# Edits to a minibinder against pyocin activator protein PrtN

The target is pyocin activator protein PrtN from Sphingomonadales.

Target sequence: MLIRKVEKFLRTHDMPATKFGRLAAHDPRFVLDLRMGRIPRPATEARTLRWMENYEAAARATETKELAPC

Starting binder: QSEEEEMLKLALAAGKEEGLSDKESEKIFKNPSEDFKALYYSLLYDYDEANKNGKDEKVRKAVIAKLKKLIKAIKAAQ

Computed backbone of the complex, before any changes:
Amino acid sequence: MLIRKVEKFLRTHDMPATKFGRLAAHDPRFVLDLRMGRIPRPATEARTLRWMENYEAAARATETKELAPC
Amino acid sequence: QSEEEEMLKLALAAGKEEGLSDKESEKIFKNPSEDFKALYYSLLYDYDEANKNGKDEKVRKAVIAKLKKLIKAIKAAQ
Repeated sequence: MLIRKVEKFLRTHDMPATKFGRLAAHDPRFVLDLRMGRIPRPATEARTLRWMENYEAAARATETKELAPC
Repeated sequence: QSEEEEMLKLALAAGKEEGLSDKESEKIFKNPSEDFKALYYSLLYDYDEANKNGKDEKVRKAVIAKLKKLIKAIKAAQ
């Protein structure tokens, strides 16, 4: 389910729900609507999943060389 | 000037420190690829939020440091 993946993403990156909605879905209420049980259209879900994947891949690429040995 | 134009200026400064010409940096950041767009606009959002109470040189320097890391990742992918 999309909401479960989004909630994990927000925790992992310490990202406000409104920031995520604005950047990933162009709607600052997007996460709130998911939490209330709304089902996004398939195209919206695919775009949101791709956004998170792109963000995490870029974040890993910037942090791989900076990960401390510890 | 828009916040995006200010962010581009920071990106050019970061690119110069990483050995890129201004043209190379503009090619990367004027139309960010889908691979890096999410992270770039996340940084822009944070920069804009931090400056709501006035511009701060510490915020600017921190954003430049993060942009340098992004540039290094882009170069490593080439």

All structures are computer models, and all outcomes are predictions drawn from them rather than measurements.

## p.Ala38Thr

The p.Ala38Thr candidate greatly underperforms the starting design in silico. In binder helix 3, Ala38 rests against target Trp51 and Tyr55. Threonine keeps both contacts and adds a hydrogen bond to the Tyr55 backbone, but binder Ser42 loses its packing against that tyrosine. The extra bulk may cost more than the bond returns.

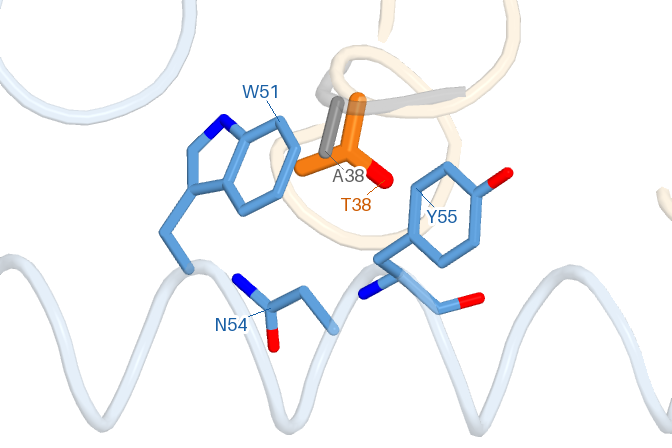
The p.Ala38Thr site, with the old side chain in gray, the new one in orange and target Trp51, Asn54 and Tyr55 in blue. In every panel, a dashed line is a polar contact in that particular model; the text counts only contacts that most of the models share.

## p.Tyr45Glu

With p.Tyr45Glu, the binder underperforms the starting design. Tyr45, in helix 3, lies against target Lys19 and Leu23. Glutamate keeps Lys19 and forms a salt bridge with target Arg22 but gives up Leu23, suggesting that nonpolar cover matters more here than an added charge pair.

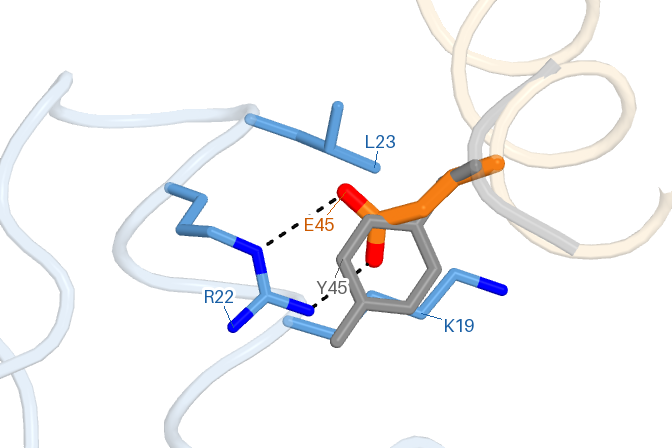
The p.Tyr45Glu edit beside target Lys19, Arg22 and Leu23.

## p.Ser42Leu

The p.Ser42Leu edit underperforms by a wide margin. Binder Ser42, in helix 3, hydrogen-bonds to target Lys19 and sits against target Tyr55. The candidate cannot be placed reliably on the target, so its contacts are unknown. Leucine lacks the hydroxyl and is probably too large for the site.

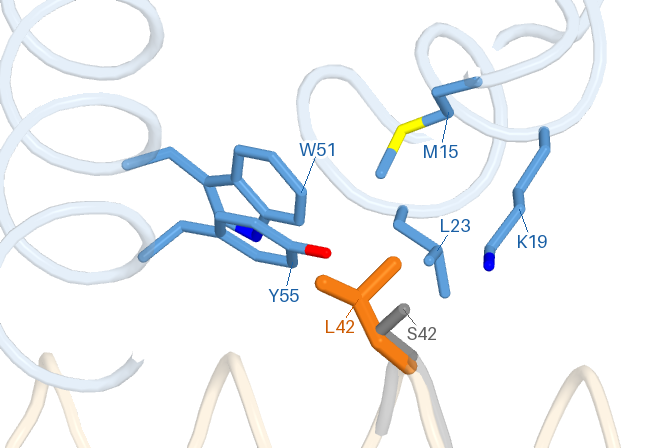
The p.Ser42Leu candidate overlaid on the earlier design's pose, near target Lys19, Leu23 and Tyr55.

## p.Asp35Thr

In silico, p.Asp35Thr outperforms the starting design and becomes the current lead. Asp35, in binder helix 3, only grazes target Asn54 and Ala58, and threonine does likewise while also brushing target Ala57. Binder Leu39 gains packing against target Ala59, whereas binder Ala73 loosens from target Ala61 and Thr62. A small shift in seating may underlie the gain.

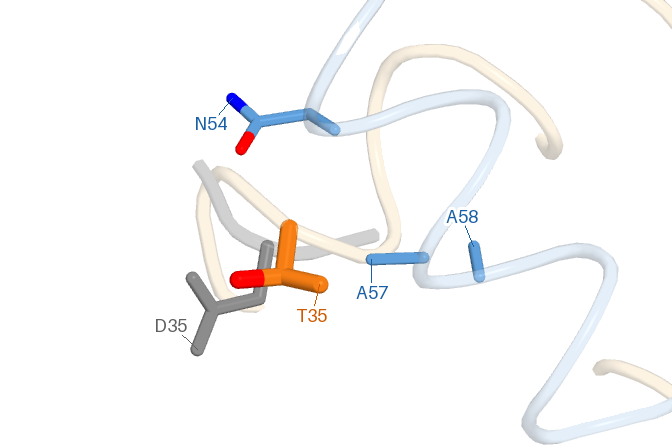
The p.Asp35Thr edit with target Asn54, Ala57 and Ala58.

## p.Phe36Asn

Against the current lead, p.Phe36Asn underperforms severely. The ring of binder Phe36, in helix 3, presses on target Ala58, which asparagine scarcely reaches. Although binder Ala38 gains contact with target Asn54, a short polar side chain seems a poor partner for the Ala58 methyl group.

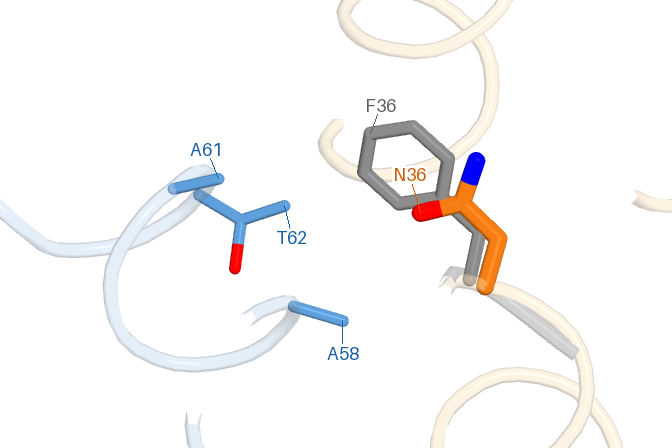
The p.Phe36Asn edit with target Ala58, Ala61 and Thr62.

## p.Glu18Leu + p.Ser33Asn

Together, p.Glu18Leu + p.Ser33Asn outperform the current lead in silico, and both are carried forward. Binder position 18 lies in helix 1 and position 33 in a loop. Neither touches the target consistently before or after editing, so contacts do not explain the gain, and neither edit can be credited alone.

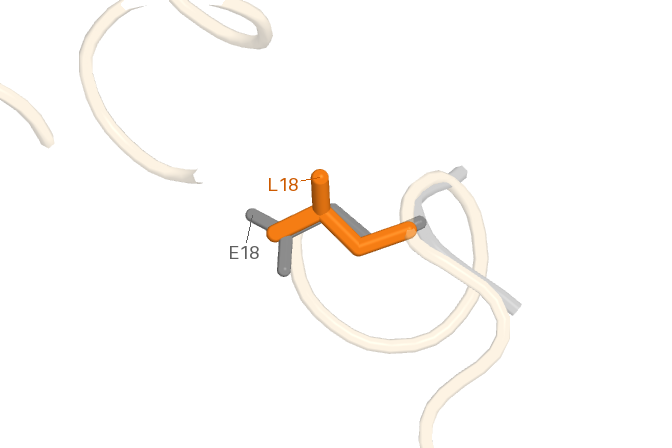
The p.Glu18Leu site, with no target residue near enough to draw.

## p.Phe36Tyr + p.Leu70Lys

The candidate carrying p.Phe36Tyr + p.Leu70Lys underperforms heavily. Tyrosine preserves the contact with target Ala58. In binder helix 4, Leu70 only skims target Thr62, whereas lysine packs against it and forms a hydrogen bond. Binder Lys69, however, stops packing against target Glu66. Both edits add polar groups that may be costly to shield from water, but their effects are not separated.

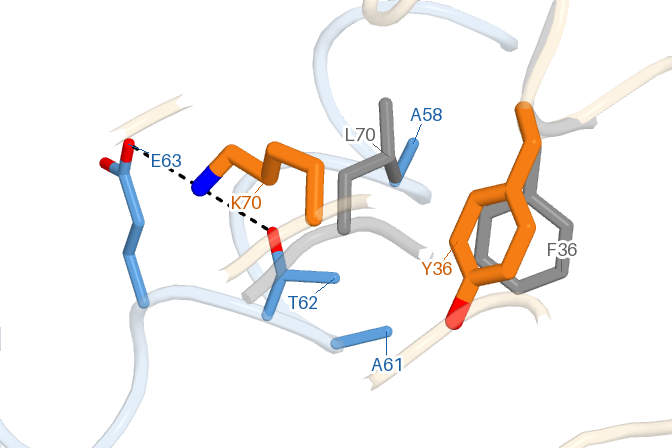
The p.Phe36Tyr + p.Leu70Lys edits with target Ala58, Ala61, Thr62 and Glu63.

## p.Glu34Asn + p.Ala38Val

The pair p.Glu34Asn + p.Ala38Val underperforms the current lead. In helix 3, binder position 34 loses its backbone hydrogen bond with target Asn54. Valine keeps target Trp51 and Tyr55 and adds Asn54. Binder Thr35 engages target Asn54 and Ala58 more closely, but binder Leu39 leaves target Ala59. Either the lost bond or crowding by valine could be responsible.

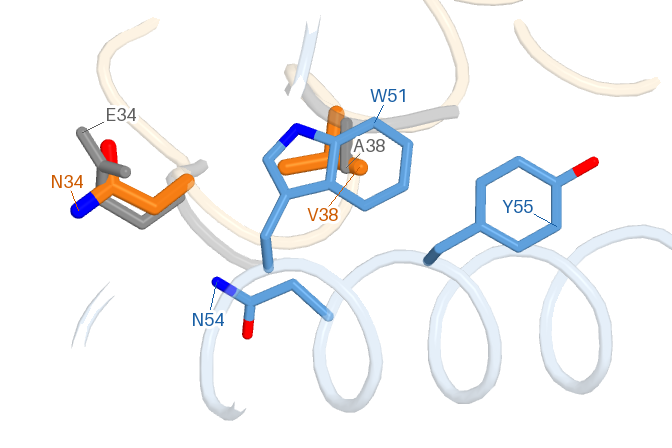
The p.Glu34Asn + p.Ala38Val edits with target Trp51, Asn54 and Tyr55.

## p.Ala38Ile + p.Tyr41Ile

By a large margin, p.Ala38Ile + p.Tyr41Ile underperforms in silico. Binder position 41, in helix 3, has only glancing contact with target Leu23 in either form. Ile38 adds target Asn54 to the partners alanine had, while the binder loses the Glu34 backbone bond, Phe36 packing against target Ala58 and Leu39 packing against target Ala59. Bulk at position 38 is a plausible cause, though not isolated here.

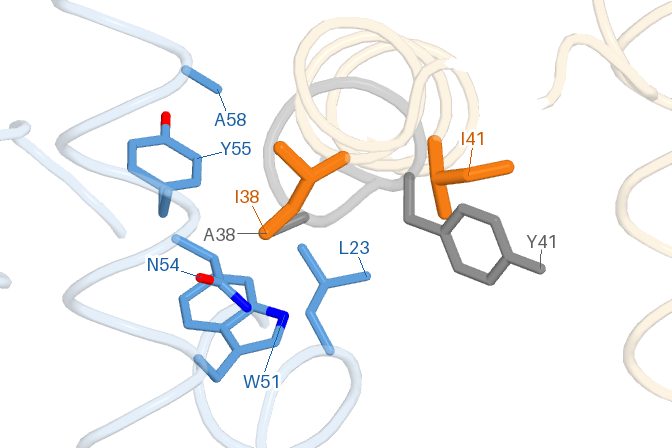
The p.Ala38Ile + p.Tyr41Ile edits with target Leu23, Trp51, Asn54 and Tyr55.

## p.Ala38Leu

On its own, p.Ala38Leu greatly underperforms the current lead. Leucine retains target Trp51 but trades target Tyr55 for Asn54, and binder Ser42 also stops packing against Tyr55. As with threonine, the larger residue appears to disturb the close fit of helix 3, which points to size more than polarity.

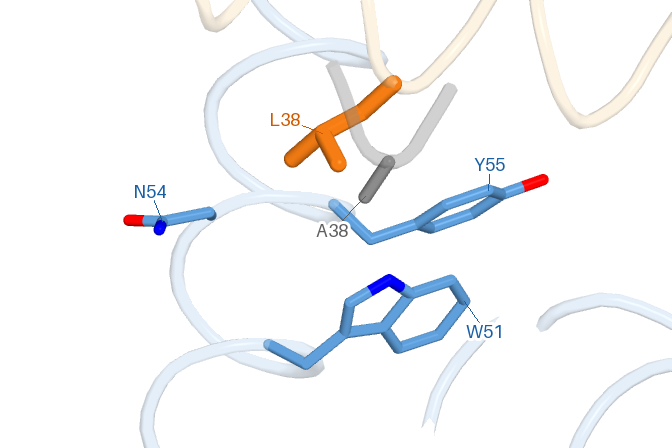
The p.Ala38Leu edit beside target Trp51, Asn54 and Tyr55.

## p.Leu39Asp + p.Lys69Ile

With p.Leu39Asp + p.Lys69Ile, the candidate underperforms sharply. In the current lead, Leu39 of helix 3 nestles against target Tyr55, Ala58 and Ala59, and Lys69 of helix 4 lies along target Thr62 and Glu66. No dependable arrangement emerges for the edited complex. A carboxylate on a nonpolar patch is probably unfavorable, as is removing a positive charge beside Glu66, and either could dominate.

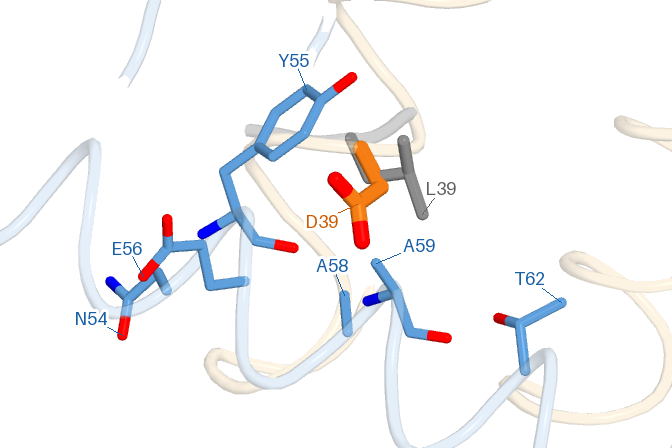
The p.Leu39Asp edit superimposed on the earlier design's pose, near target Tyr55, Ala58 and Ala59.

## p.Ser42Pro

The p.Ser42Pro candidate underperforms drastically in silico. Binder Ser42 hydrogen-bonds with target Lys19, including through backbone, and touches target Tyr55. With proline, no reliable placement is found. Like leucine, it removes the hydroxyl, and it may also distort helix 3 because it lacks a backbone amide hydrogen.

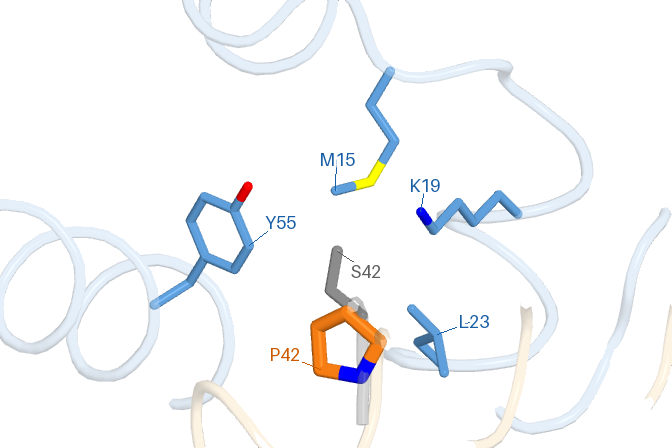
The p.Ser42Pro edit with target Met15, Lys19, Leu23 and Tyr55.

## p.Phe36Leu + p.Ala73Gln

Combined, p.Phe36Leu + p.Ala73Gln underperform the current lead. Leucine still covers target Ala58. In binder helix 4, glutamine settles against target Thr62, which alanine hardly reaches, while binder Lys69 loses its packing against target Glu66. That loss or the missing aromatic ring may matter, but the pair leaves this unresolved.

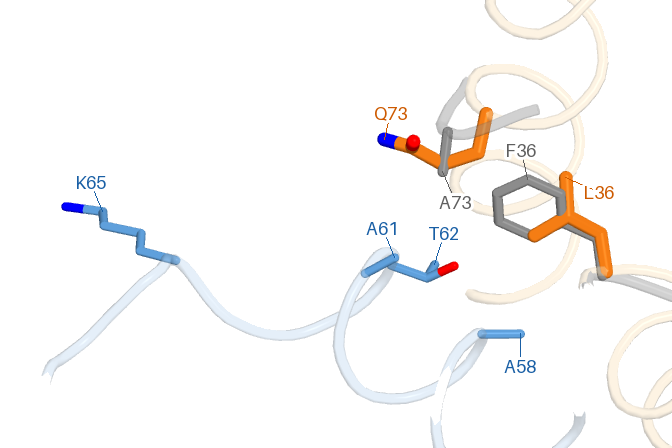
The p.Phe36Leu + p.Ala73Gln edits with target Ala58, Ala61, Thr62 and Lys65.

## p.Pro32Met

The p.Pro32Met edit outperforms the current lead in silico and is retained. Neither residue at this binder loop position makes lasting contact with the target, and binder Glu34 loses its backbone hydrogen bond with target Asn54. The contacts do not account for the improvement, although replacing proline might relax the loop before helix 3.

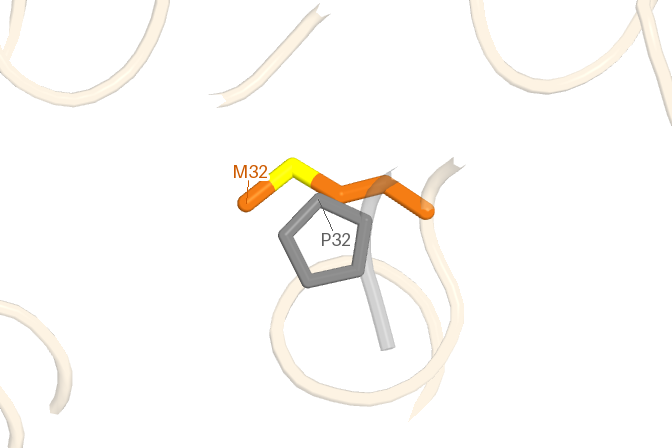
The p.Pro32Met site, with no target residue within drawing range.

## p.Ala38Leu on the Met32 background

Applied to the updated lead, p.Ala38Leu again underperforms by far. Leucine once more exchanges target Tyr55 for Asn54. Binder Thr35 gains packing against target Ala58, but binder Leu39 loses target Ala59, and binder Ser42 loses both its Tyr55 packing and its backbone bond with target Lys19. The disturbance seems to spread along the helix.

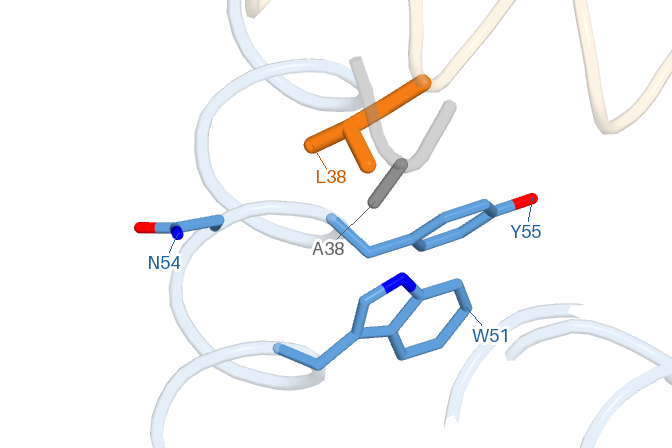
The p.Ala38Leu edit with target Trp51, Asn54 and Tyr55.

## p.Ala38Leu + p.Tyr45Asn

In silico, p.Ala38Leu + p.Tyr45Asn strongly underperforms the current lead. Leucine here reaches target Leu23 as well as Trp51 and Tyr55, while Asn45 keeps target Lys19 but loses Leu23. Binder Lys37 and Tyr41 gain packing against Trp51 and Leu23 respectively, yet binder Ser42 again parts from Tyr55. Since p.Ala38Leu alone is very costly, the share due to asparagine is unclear.

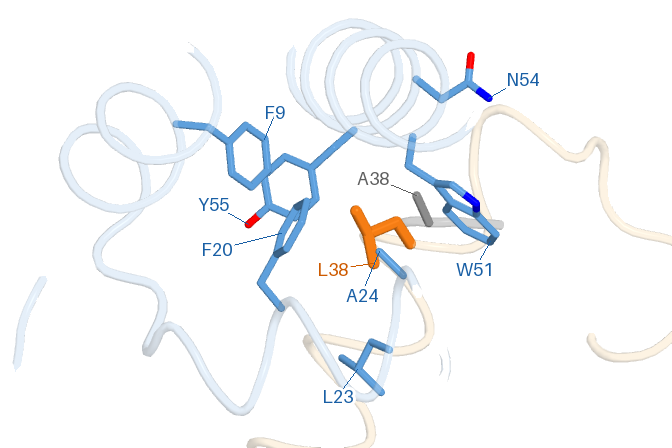
The p.Ala38Leu edit among target residues including Leu23, Trp51 and Tyr55.

## p.Glu18Leu + p.Pro32Met + p.Ser33Asn + p.Asp35Thr

The best design overall carries these four edits. It far outperforms the starting design in silico, and its interface is predicted with confidence.

Final binder: QSEEEEMLKLALAAGKELGLSDKESEKIFKNMNETFKALYYSLLYDYDEANKNGKDEKVRKAVIAKLKKLIKAIKAAQ

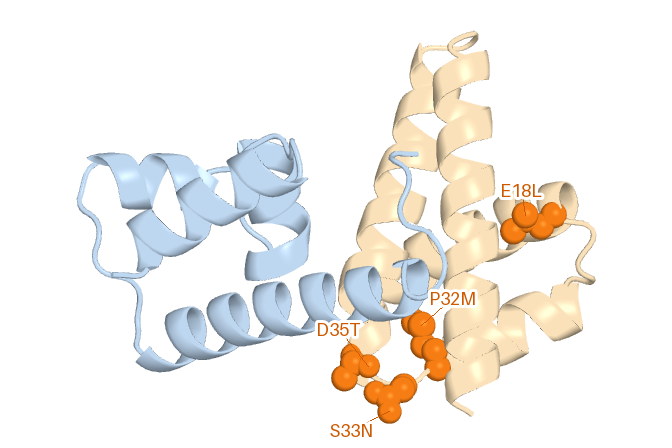
The whole final complex, with the target in pale blue, the binder in pale orange and side chains that differ from the start as orange spheres.

The predictions favor an interface carried by binder helix 3, with small residues at its center: alanine at 38 against target Trp51 and Tyr55, and serine at 42 hydrogen-bonding to target Lys19. Larger side chains supply nonpolar surface on either side, with binder Phe36 on target Ala58, Leu39 on target Tyr55, Ala58 and Ala59, and Tyr45 on target Lys19 and Leu23. Binder Thr35 meets target Asn54. Salt bridges join binder Asp46 to target Lys19 and binder Lys69 to target Glu66, though neither is tested in isolation.

The predictions disfavor enlarging binder position 38, placing leucine or proline at 42, and swapping the rings at 36 or 45 for shorter polar groups, even when new contacts appear. They favor leaving this core intact and editing its rim or positions away from the target.